The target is a LexA family protein from Vagococcus.

Target sequence: MNKANSEPTDKMVNVLEVISNFIDDEGYPPSIRDLCDLCFLKSTSAVHQYLDRLESRELIIRIPKVSRGLTITEKGKDILKQKNLASAENTN

Starting minibinder: PPPPGYYSLEELVALVDEYYKDFLKKYGLKPDLYFLDQMYDIAPDYVGNFEMFVIKIAELLESYLKSL

This is the structural model for those sequences.
């Protein structure tokens, strides 16, 4: 966990968090367009670039050719849990 | 080299790869994927603004050296 080479950046974690919150709120995963809007990214290329990086770190799984075919892995959920703990400590 | 002020996202990402490799070599540093991802994070914000892209990359490189 303290290896810098394995940690995602804050921007990567924000994208992951937006995916998680969307699933929690809507009951289904966001589309590429949803992420573009919610993450304030300028293009679908930028969304795909972040998804590629998240997938390469095994934080999400994508289902090819399936609209809304995103799933957060257990590793991805652990990353979000760590972010939430860090945020709570900072507010204290 | 391409005209100033215009690079696609894919081109900026390729430049990040090149800058990262040259930086590690120049200072004898070990690979650091977290740092590389910080560099990648800059690229989408500065498509069409190469001057600011270079400035932001330089700031990140300087900050990284200070943290060593």
């Amino acid at each position: 966990m303290n290896k810098a080479n394995s940690e995602p950046t804050d921007k990567m974690v924000n994208v992951l968090e937006v995916i998680s919150n969307f699933i929690d709120d809507e009951g289904y995963p966001p589309s590429i367009r949803d992420l573009c809007d919610l993450c304030f990214l300028k293009s679908t290329s930028a969304v795909h670039q972040y998804l590629d990086r998240l997938e390469s770190r095994e934080l999400i799984i994508r289902i090819p050719k399936v609209s809304r075919g995103l799933t957060i892995t257990e590793k991805g959920k652990d990353i979000l849990k760590q972010k939430n703990l860090a945020s709570a400590e900072n507010t204290n | 080299p391409p005209p100033p002020g215009y690079y696609s996202l894919e081109e900026l990402v390729a430049l990040v790869d090149e800058y990262y490799k040259d930086f590690l070599k120049k200072y004898g540093l070990k690979p650091d994927l977290y740092f590389l991802d910080q560099m990648y994070d800059i690229a989408p914000d500065y498509v069409g603004n190469f001057e600011m892209f270079v400035i932001k990359i330089a700031e990140l490189l300087e900050s990284y050296l200070k943290s060593l």

All structures and effects on binding described here are a prediction model's estimates, presumably reasonable but never measured.

What does Asp32Glu/Asp41Gln do to the starting binder? Its loop residue Asp32 only grazes target Asn5. Asp41, in helix 2, hydrogen-bonds to target Thr9 and Tyr50, rests against Thr9 and Lys11, and forms a salt bridge with Arg53.

Result: Predicted binding is weaker, and the mutant cannot be placed reliably on the target. Losing the charge that pairs with Arg53 is a likely cause, though the two mutations are not separated. The starting binder remains the parent sequence, from which mutants are made until one improves on it.

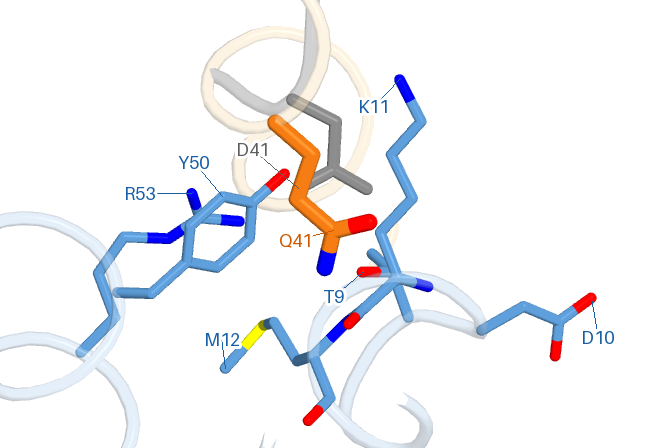
Asp41Gln is overlaid on the parent pose, with the old side chain gray, the new one orange, and target residues including Thr9, Lys11, Tyr50 and Arg53 blue. Each close-up shows one of several predicted models, with close polar atoms joined by dashes; a bond that most other predictions lack is treated as absent in the text.

How does Tyr34Lys/Pro44Lys fare? Both sites lie in binder helix 2, where Tyr34 lies against the target's Glu7, Pro8 and Thr9, and Pro44 meets its Ala46.

Result: The modelled interface deteriorates, leaving no dependable binding mode. Added positive charge may suit a surface bearing lysines and arginines poorly, but either mutation could be responsible.

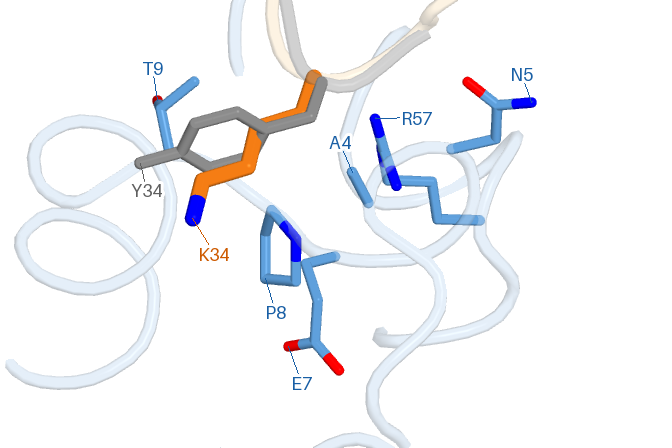
Tyr34Lys is superimposed on the parent pose near target Glu7, Pro8, Thr9 and Arg57.

What about Tyr34Lys alone? A flexible, charged chain replaces the binder ring that covers the target loop from Glu7 to Thr9.

Result: This mutation by itself weakens predicted binding and makes the docking uncertain. Lysine probably cannot supply the flat surface that tyrosine offers the loop.

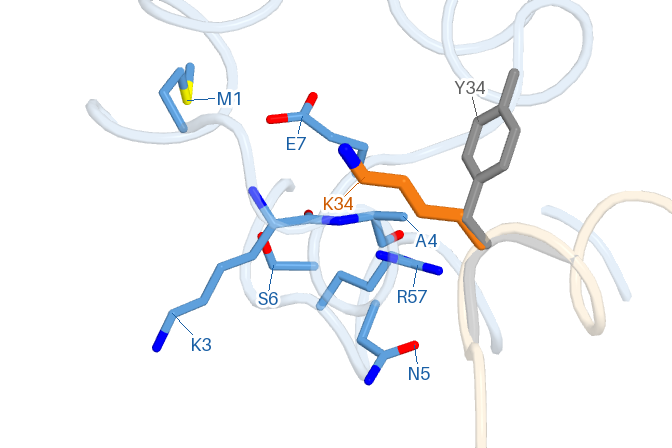
Tyr34Lys is laid onto the parent pose beside target Asn5, Ser6, Glu7 and Arg57.

What happens with Glu10Arg/Tyr34Leu? Binder Glu10, in helix 1, has no consistent target contact, while leucine puts a branched, nonpolar group where Tyr34 meets the target loop.

Result: The mutant is predicted to bind more weakly, and its contacts cannot be assigned. Hydrophobicity alone may not replace the ring, although the charge reversal at position 10 could also matter.

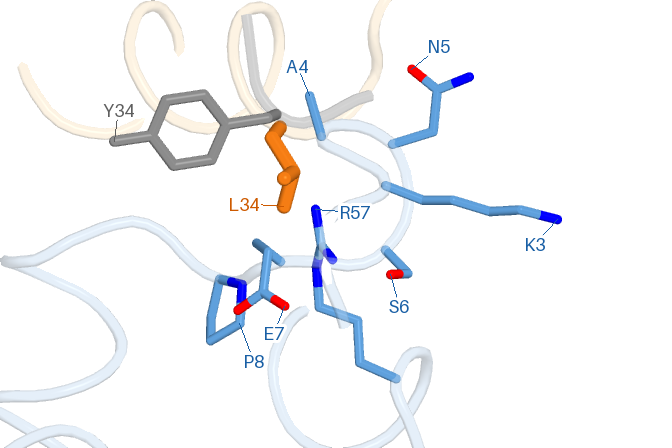
Tyr34Leu appears on the parent pose with target Asn5, Glu7, Pro8 and Arg57.

How does the binder respond to Pro31Gly/Leu33Ala? The backbone of its loop residue Pro31 hydrogen-bonds to target Asn5, and Leu33, in helix 2, brushes target Asn5 and Arg57.

Result: Predicted binding is about the same, so the parent sequence stays. Gly31 has no lasting contact, while the Ala33 backbone hydrogen-bonds to target Arg57. Neither original side chain seems essential, though the new bond may offset the lost one.

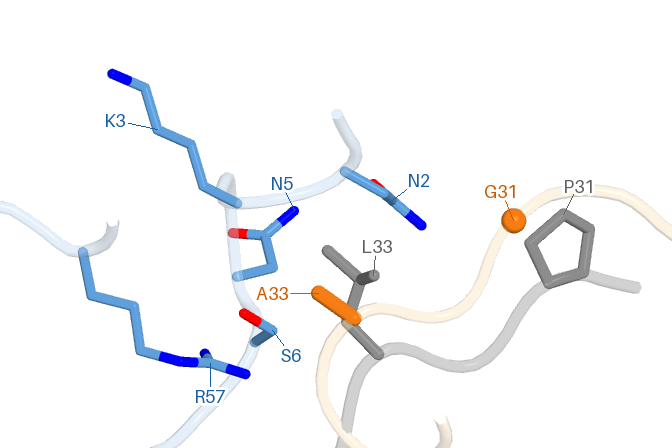
Pro31Gly/Leu33Ala is shown with target Asn5, Ser6 and Arg57.

What follows from Pro31Gly/Asp32Ile? Both binder loop residues meet target Asn5, Pro31 through its backbone and Asp32 only lightly.

Result: Predicted binding weakens, with no trustworthy arrangement of the complex. Since Gly31 is tolerated alongside Ala33, suspicion falls on Asp32Ile. The faint contact of Asp32 does not explain this, but an aspartate just before a helix can stabilize its first turn.

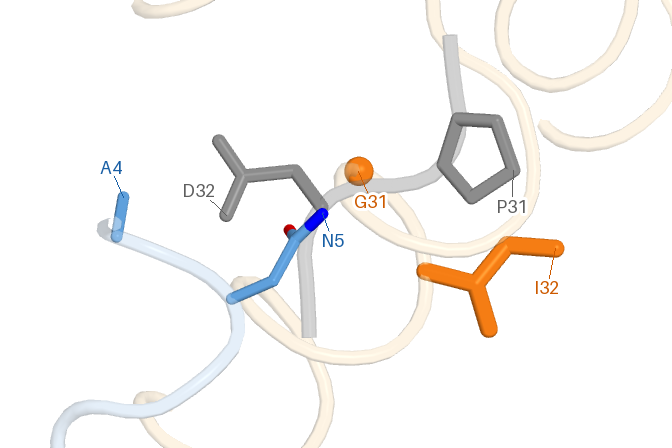
Pro31Gly/Asp32Ile is overlaid on the parent pose next to target Ala4 and Asn5.

What is the effect of Leu33Ile/Tyr34His? In the parent sequence, Leu33 skims target Asn5 and Arg57, and Tyr34 leans on target Glu7, Pro8 and Thr9.

Result: The modelled interface holds roughly level, and neither mutation is adopted. Ile33 touches target Ser6 and bonds through its backbone to Arg57. His34 hydrogen-bonds to the backbone of target Glu7 and sits against Thr9, suggesting that another aromatic ring can stand in for tyrosine, at least beside Ile33.

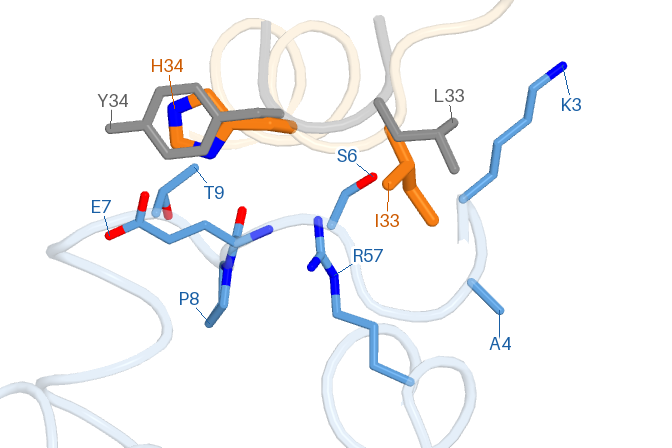
Leu33Ile/Tyr34His is drawn with target Ser6, Glu7, Pro8, Thr9 and Arg57.

How does Tyr34Gln/Asp41Tyr compare? It replaces both the binder's ring on the Glu7 to Thr9 loop and its carboxylate at target Thr9, Tyr50 and Arg53.

Result: Weaker binding is predicted, and the binder's position becomes uncertain. Lost ring packing, a lost salt bridge or crowding by the bulky Tyr41 could each contribute.

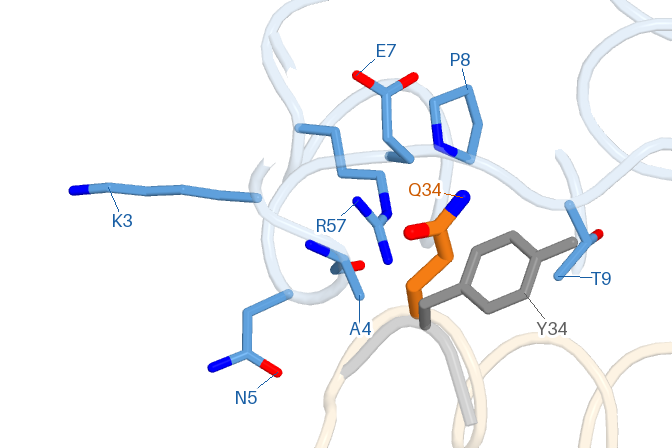
Tyr34Gln is placed on the parent pose near target Glu7, Pro8, Thr9 and Arg57.

What does Leu9Val/Asp37Gln do? Binder Leu9, in helix 1, contacts target Ser45 and Ala46. Asp37, in helix 2, nestles against target Met12 and Arg53, bonds to Arg53 through its backbone, and forms salt bridges with Arg53 and Arg57.

Result: The modelled interface deteriorates and no clear docking emerges. Neutral glutamine cannot keep the salt bridges, which is a plausible cause, but the shorter valine may also lose packing.

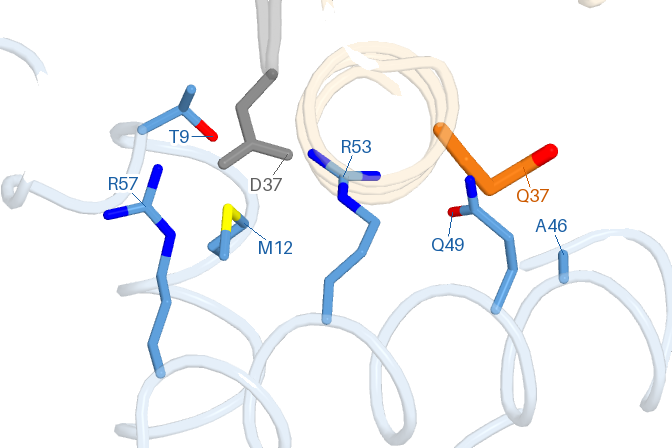
Asp37Gln is superimposed on the parent pose among target Met12, Arg53 and Arg57.

What comes of Leu33Asp/Tyr34Asn? Small polar groups replace binder Leu33, at the fringe of target Asn5 and Arg57, and Tyr34, on the Glu7 to Thr9 loop.

Result: Binding is predicted to be weaker, without a reliable set of contacts. This fits a preference for a ring at position 34, although Asp33 may share the blame.

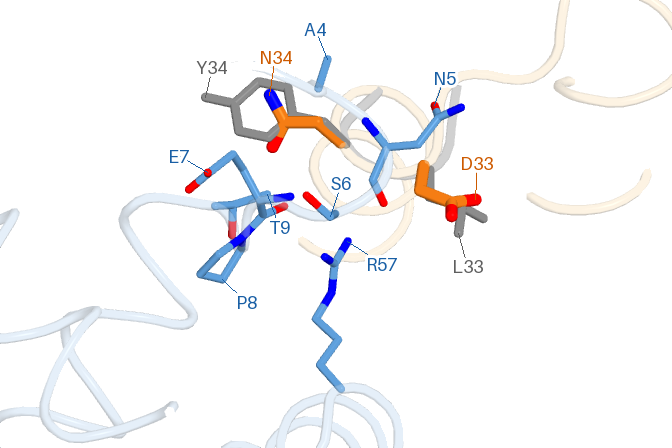
Leu33Asp/Tyr34Asn is laid onto the parent pose by target Asn5, Glu7, Pro8, Thr9 and Arg57.

How does Tyr40Asp fare? Tyr40, in binder helix 2, rests against target Arg53, and aspartate puts a negative charge in its place.

Result: Predicted binding is weaker, and the complex is poorly defined. The arginine already pairs with binder Asp37 and Asp41, so it probably gains more from a broad ring than from another short acid.

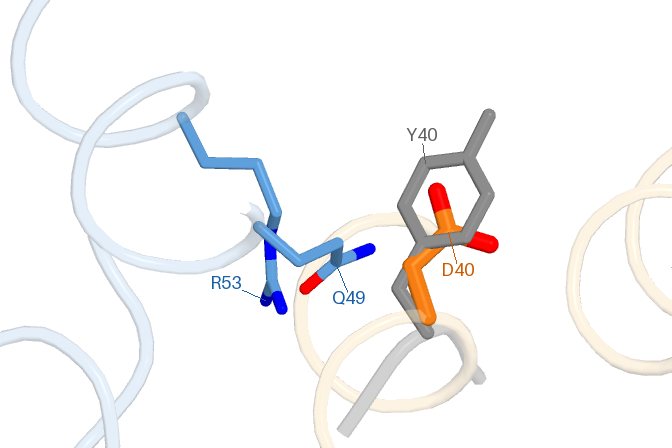
Tyr40Asp appears on the parent pose beside target Gln49 and Arg53.

What happens with Asp41Ser? A small hydroxyl group replaces the binder carboxylate that hydrogen-bonds to target Thr9 and Tyr50 and pairs with Arg53.

Result: The modelled interface deteriorates, with no convincing placement of the binder. This single mutation isolates the importance of Asp41, whose reach and charge serine presumably cannot match.

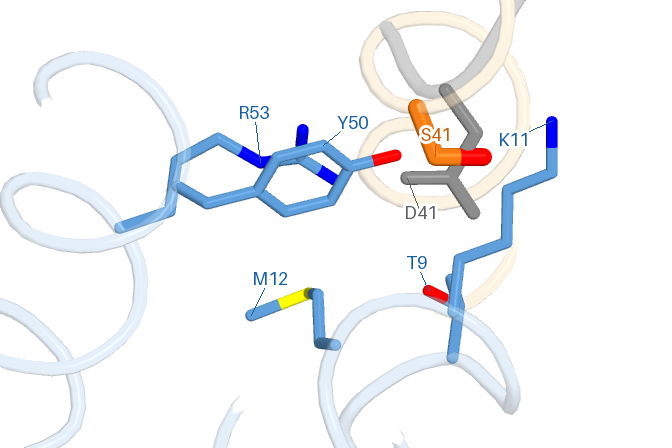
Asp41Ser is overlaid on the parent pose with target Thr9, Lys11, Met12, Tyr50 and Arg53.

What is the effect of Pro44Val? Pro44 sits in binder helix 2 and touches target Ala46.

Result: Predicted binding is much stronger, and this mutant becomes the parent sequence. Val44 lies against target Tyr50. Elsewhere, binder Tyr40 gains contact with target Gln49, and the backbone of binder Val47 hydrogen-bonds to target Lys42. Valine's compact, nonpolar side chain probably suits the Tyr50 ring, and removing proline's backbone constraint may let neighbouring residues settle against the target.

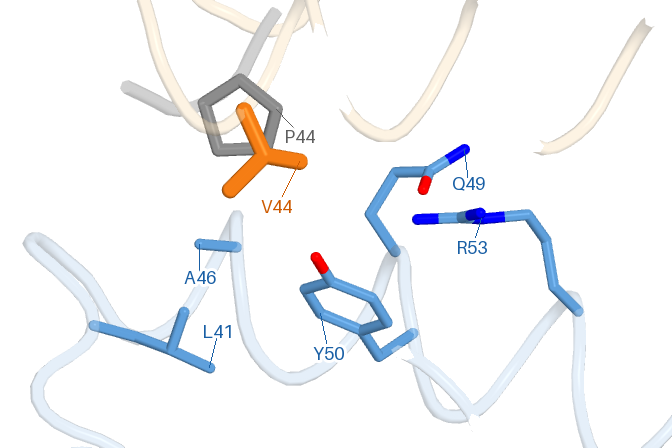
Pro44Val is shown with target Leu41, Ala46, Gln49, Tyr50 and Arg53.

What does Leu33Tyr/Asp41Glu do to the new parent sequence? Binder Leu33 now rests on target Arg57 and bonds to it through the backbone. Asp41 keeps its contacts with target Thr9, Lys11, Tyr50 and Arg53.

Result: The modelled interface deteriorates sharply, and the binding mode is unresolved. Glutamate keeps the charge but may be too long for the hydrogen bonds that aspartate makes. The larger Tyr33 could also be at fault.

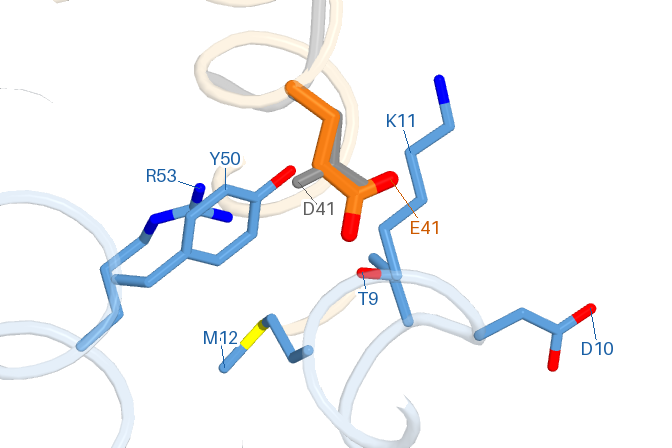
Asp41Glu is placed on the parent pose among target Thr9, Lys11, Tyr50 and Arg53.

How does Leu15Ile compare? Leu15, in binder helix 1, makes no regular contact with the target.

Result: Predicted binding is essentially unchanged, and Leu15 is kept. Ile15 does not engage the target either, as might be expected of a conservative swap away from the interface.

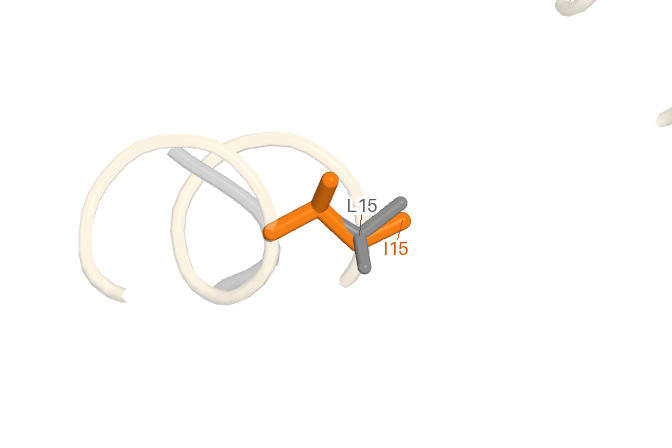
Leu15Ile is shown with no target residue near enough to draw.

What follows from Asp45His? Asp45, in binder helix 2, forms a salt bridge with target Lys11.

Result: Far weaker binding is predicted, and the mutant's placement is unreliable. Histidine carries no negative charge, so loss of the pairing with Lys11 is the likely reason.

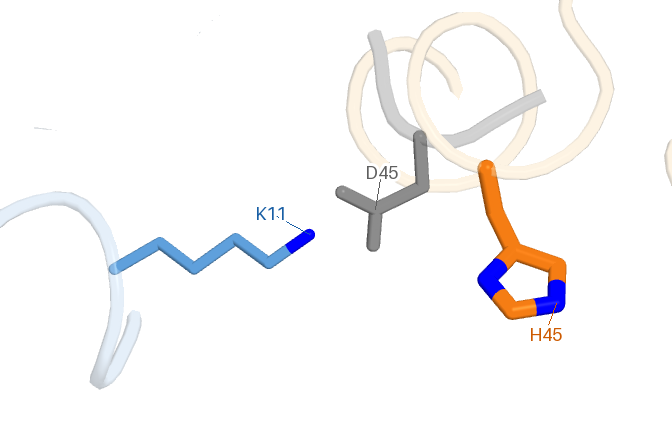
Asp45His is drawn beside target Lys11.

What happens with Asn49Asp/Val54Lys? Binder Asn49 lies in a loop and Val54 in helix 3, and neither touches the target consistently.

Result: The modelled interface improves, and both mutations are carried forward. Asp49 and Lys54 also lack stable target contacts, so the contacts do not explain the gain. An effect on the binder's own fold is possible, but neither mutation can be credited alone.

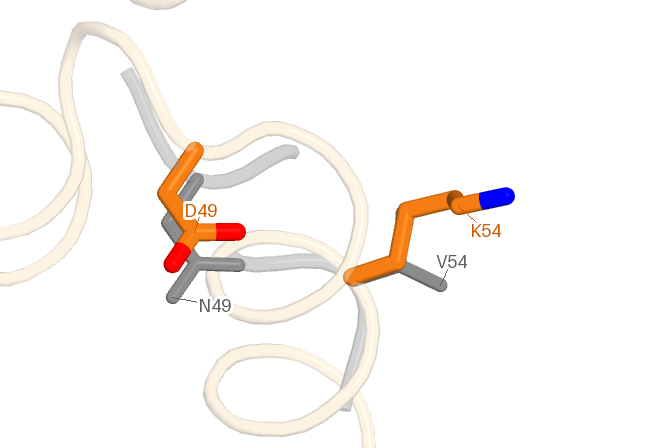
Asn49Asp/Val54Lys is shown without target residues, as none is close enough to draw.

The best design overall carries Pro44Val/Asn49Asp/Val54Lys. Its predicted binding is much stronger than that of the starting binder, and its interface is modelled with confidence.

Final sequence: PPPPGYYSLEELVALVDEYYKDFLKKYGLKPDLYFLDQMYDIAVDYVGDFEMFKIKIAELLESYLKSL

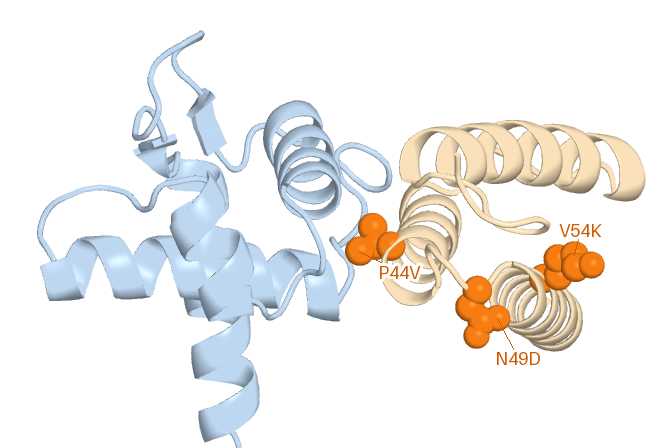
The whole final complex has the target in pale blue, the binder in pale orange, and the side chains that differ from the start as orange spheres.

Against this target, the predictions favor a binder helix that presents acidic side chains to a basic surface. Binder Asp37 pairs with target Arg53 and Arg57, Asp41 with Arg53 while hydrogen-bonding to Thr9 and Tyr50, and Asp45 with Lys11. Single mutations support the aspartates at 41 and 45, whereas the case for Asp37 rests on its contacts and a double mutant.

Around these charges, the predictions favor close packing: an aromatic ring at binder position 34 on the target's Glu7 to Thr9 loop, tyrosine at 40 against Arg53, and valine at 44 against Tyr50, which gives the largest predicted gain. In the final model, binder Leu9 and Val13 add contact around target Gln49, Leu33 meets Arg57, and the Val47 backbone bonds to Lys42. Binder positions 15, 31 and 33 tolerate some change, and Asp49 with Lys54 is favored as a pair for reasons that remain unclear.

The predictions argue against neutralizing the interface aspartates or replacing the rings at 34 and 40 with non-aromatic side chains. More tentatively, they also disfavor lengthening Asp41 or altering Asp32 just ahead of helix 2.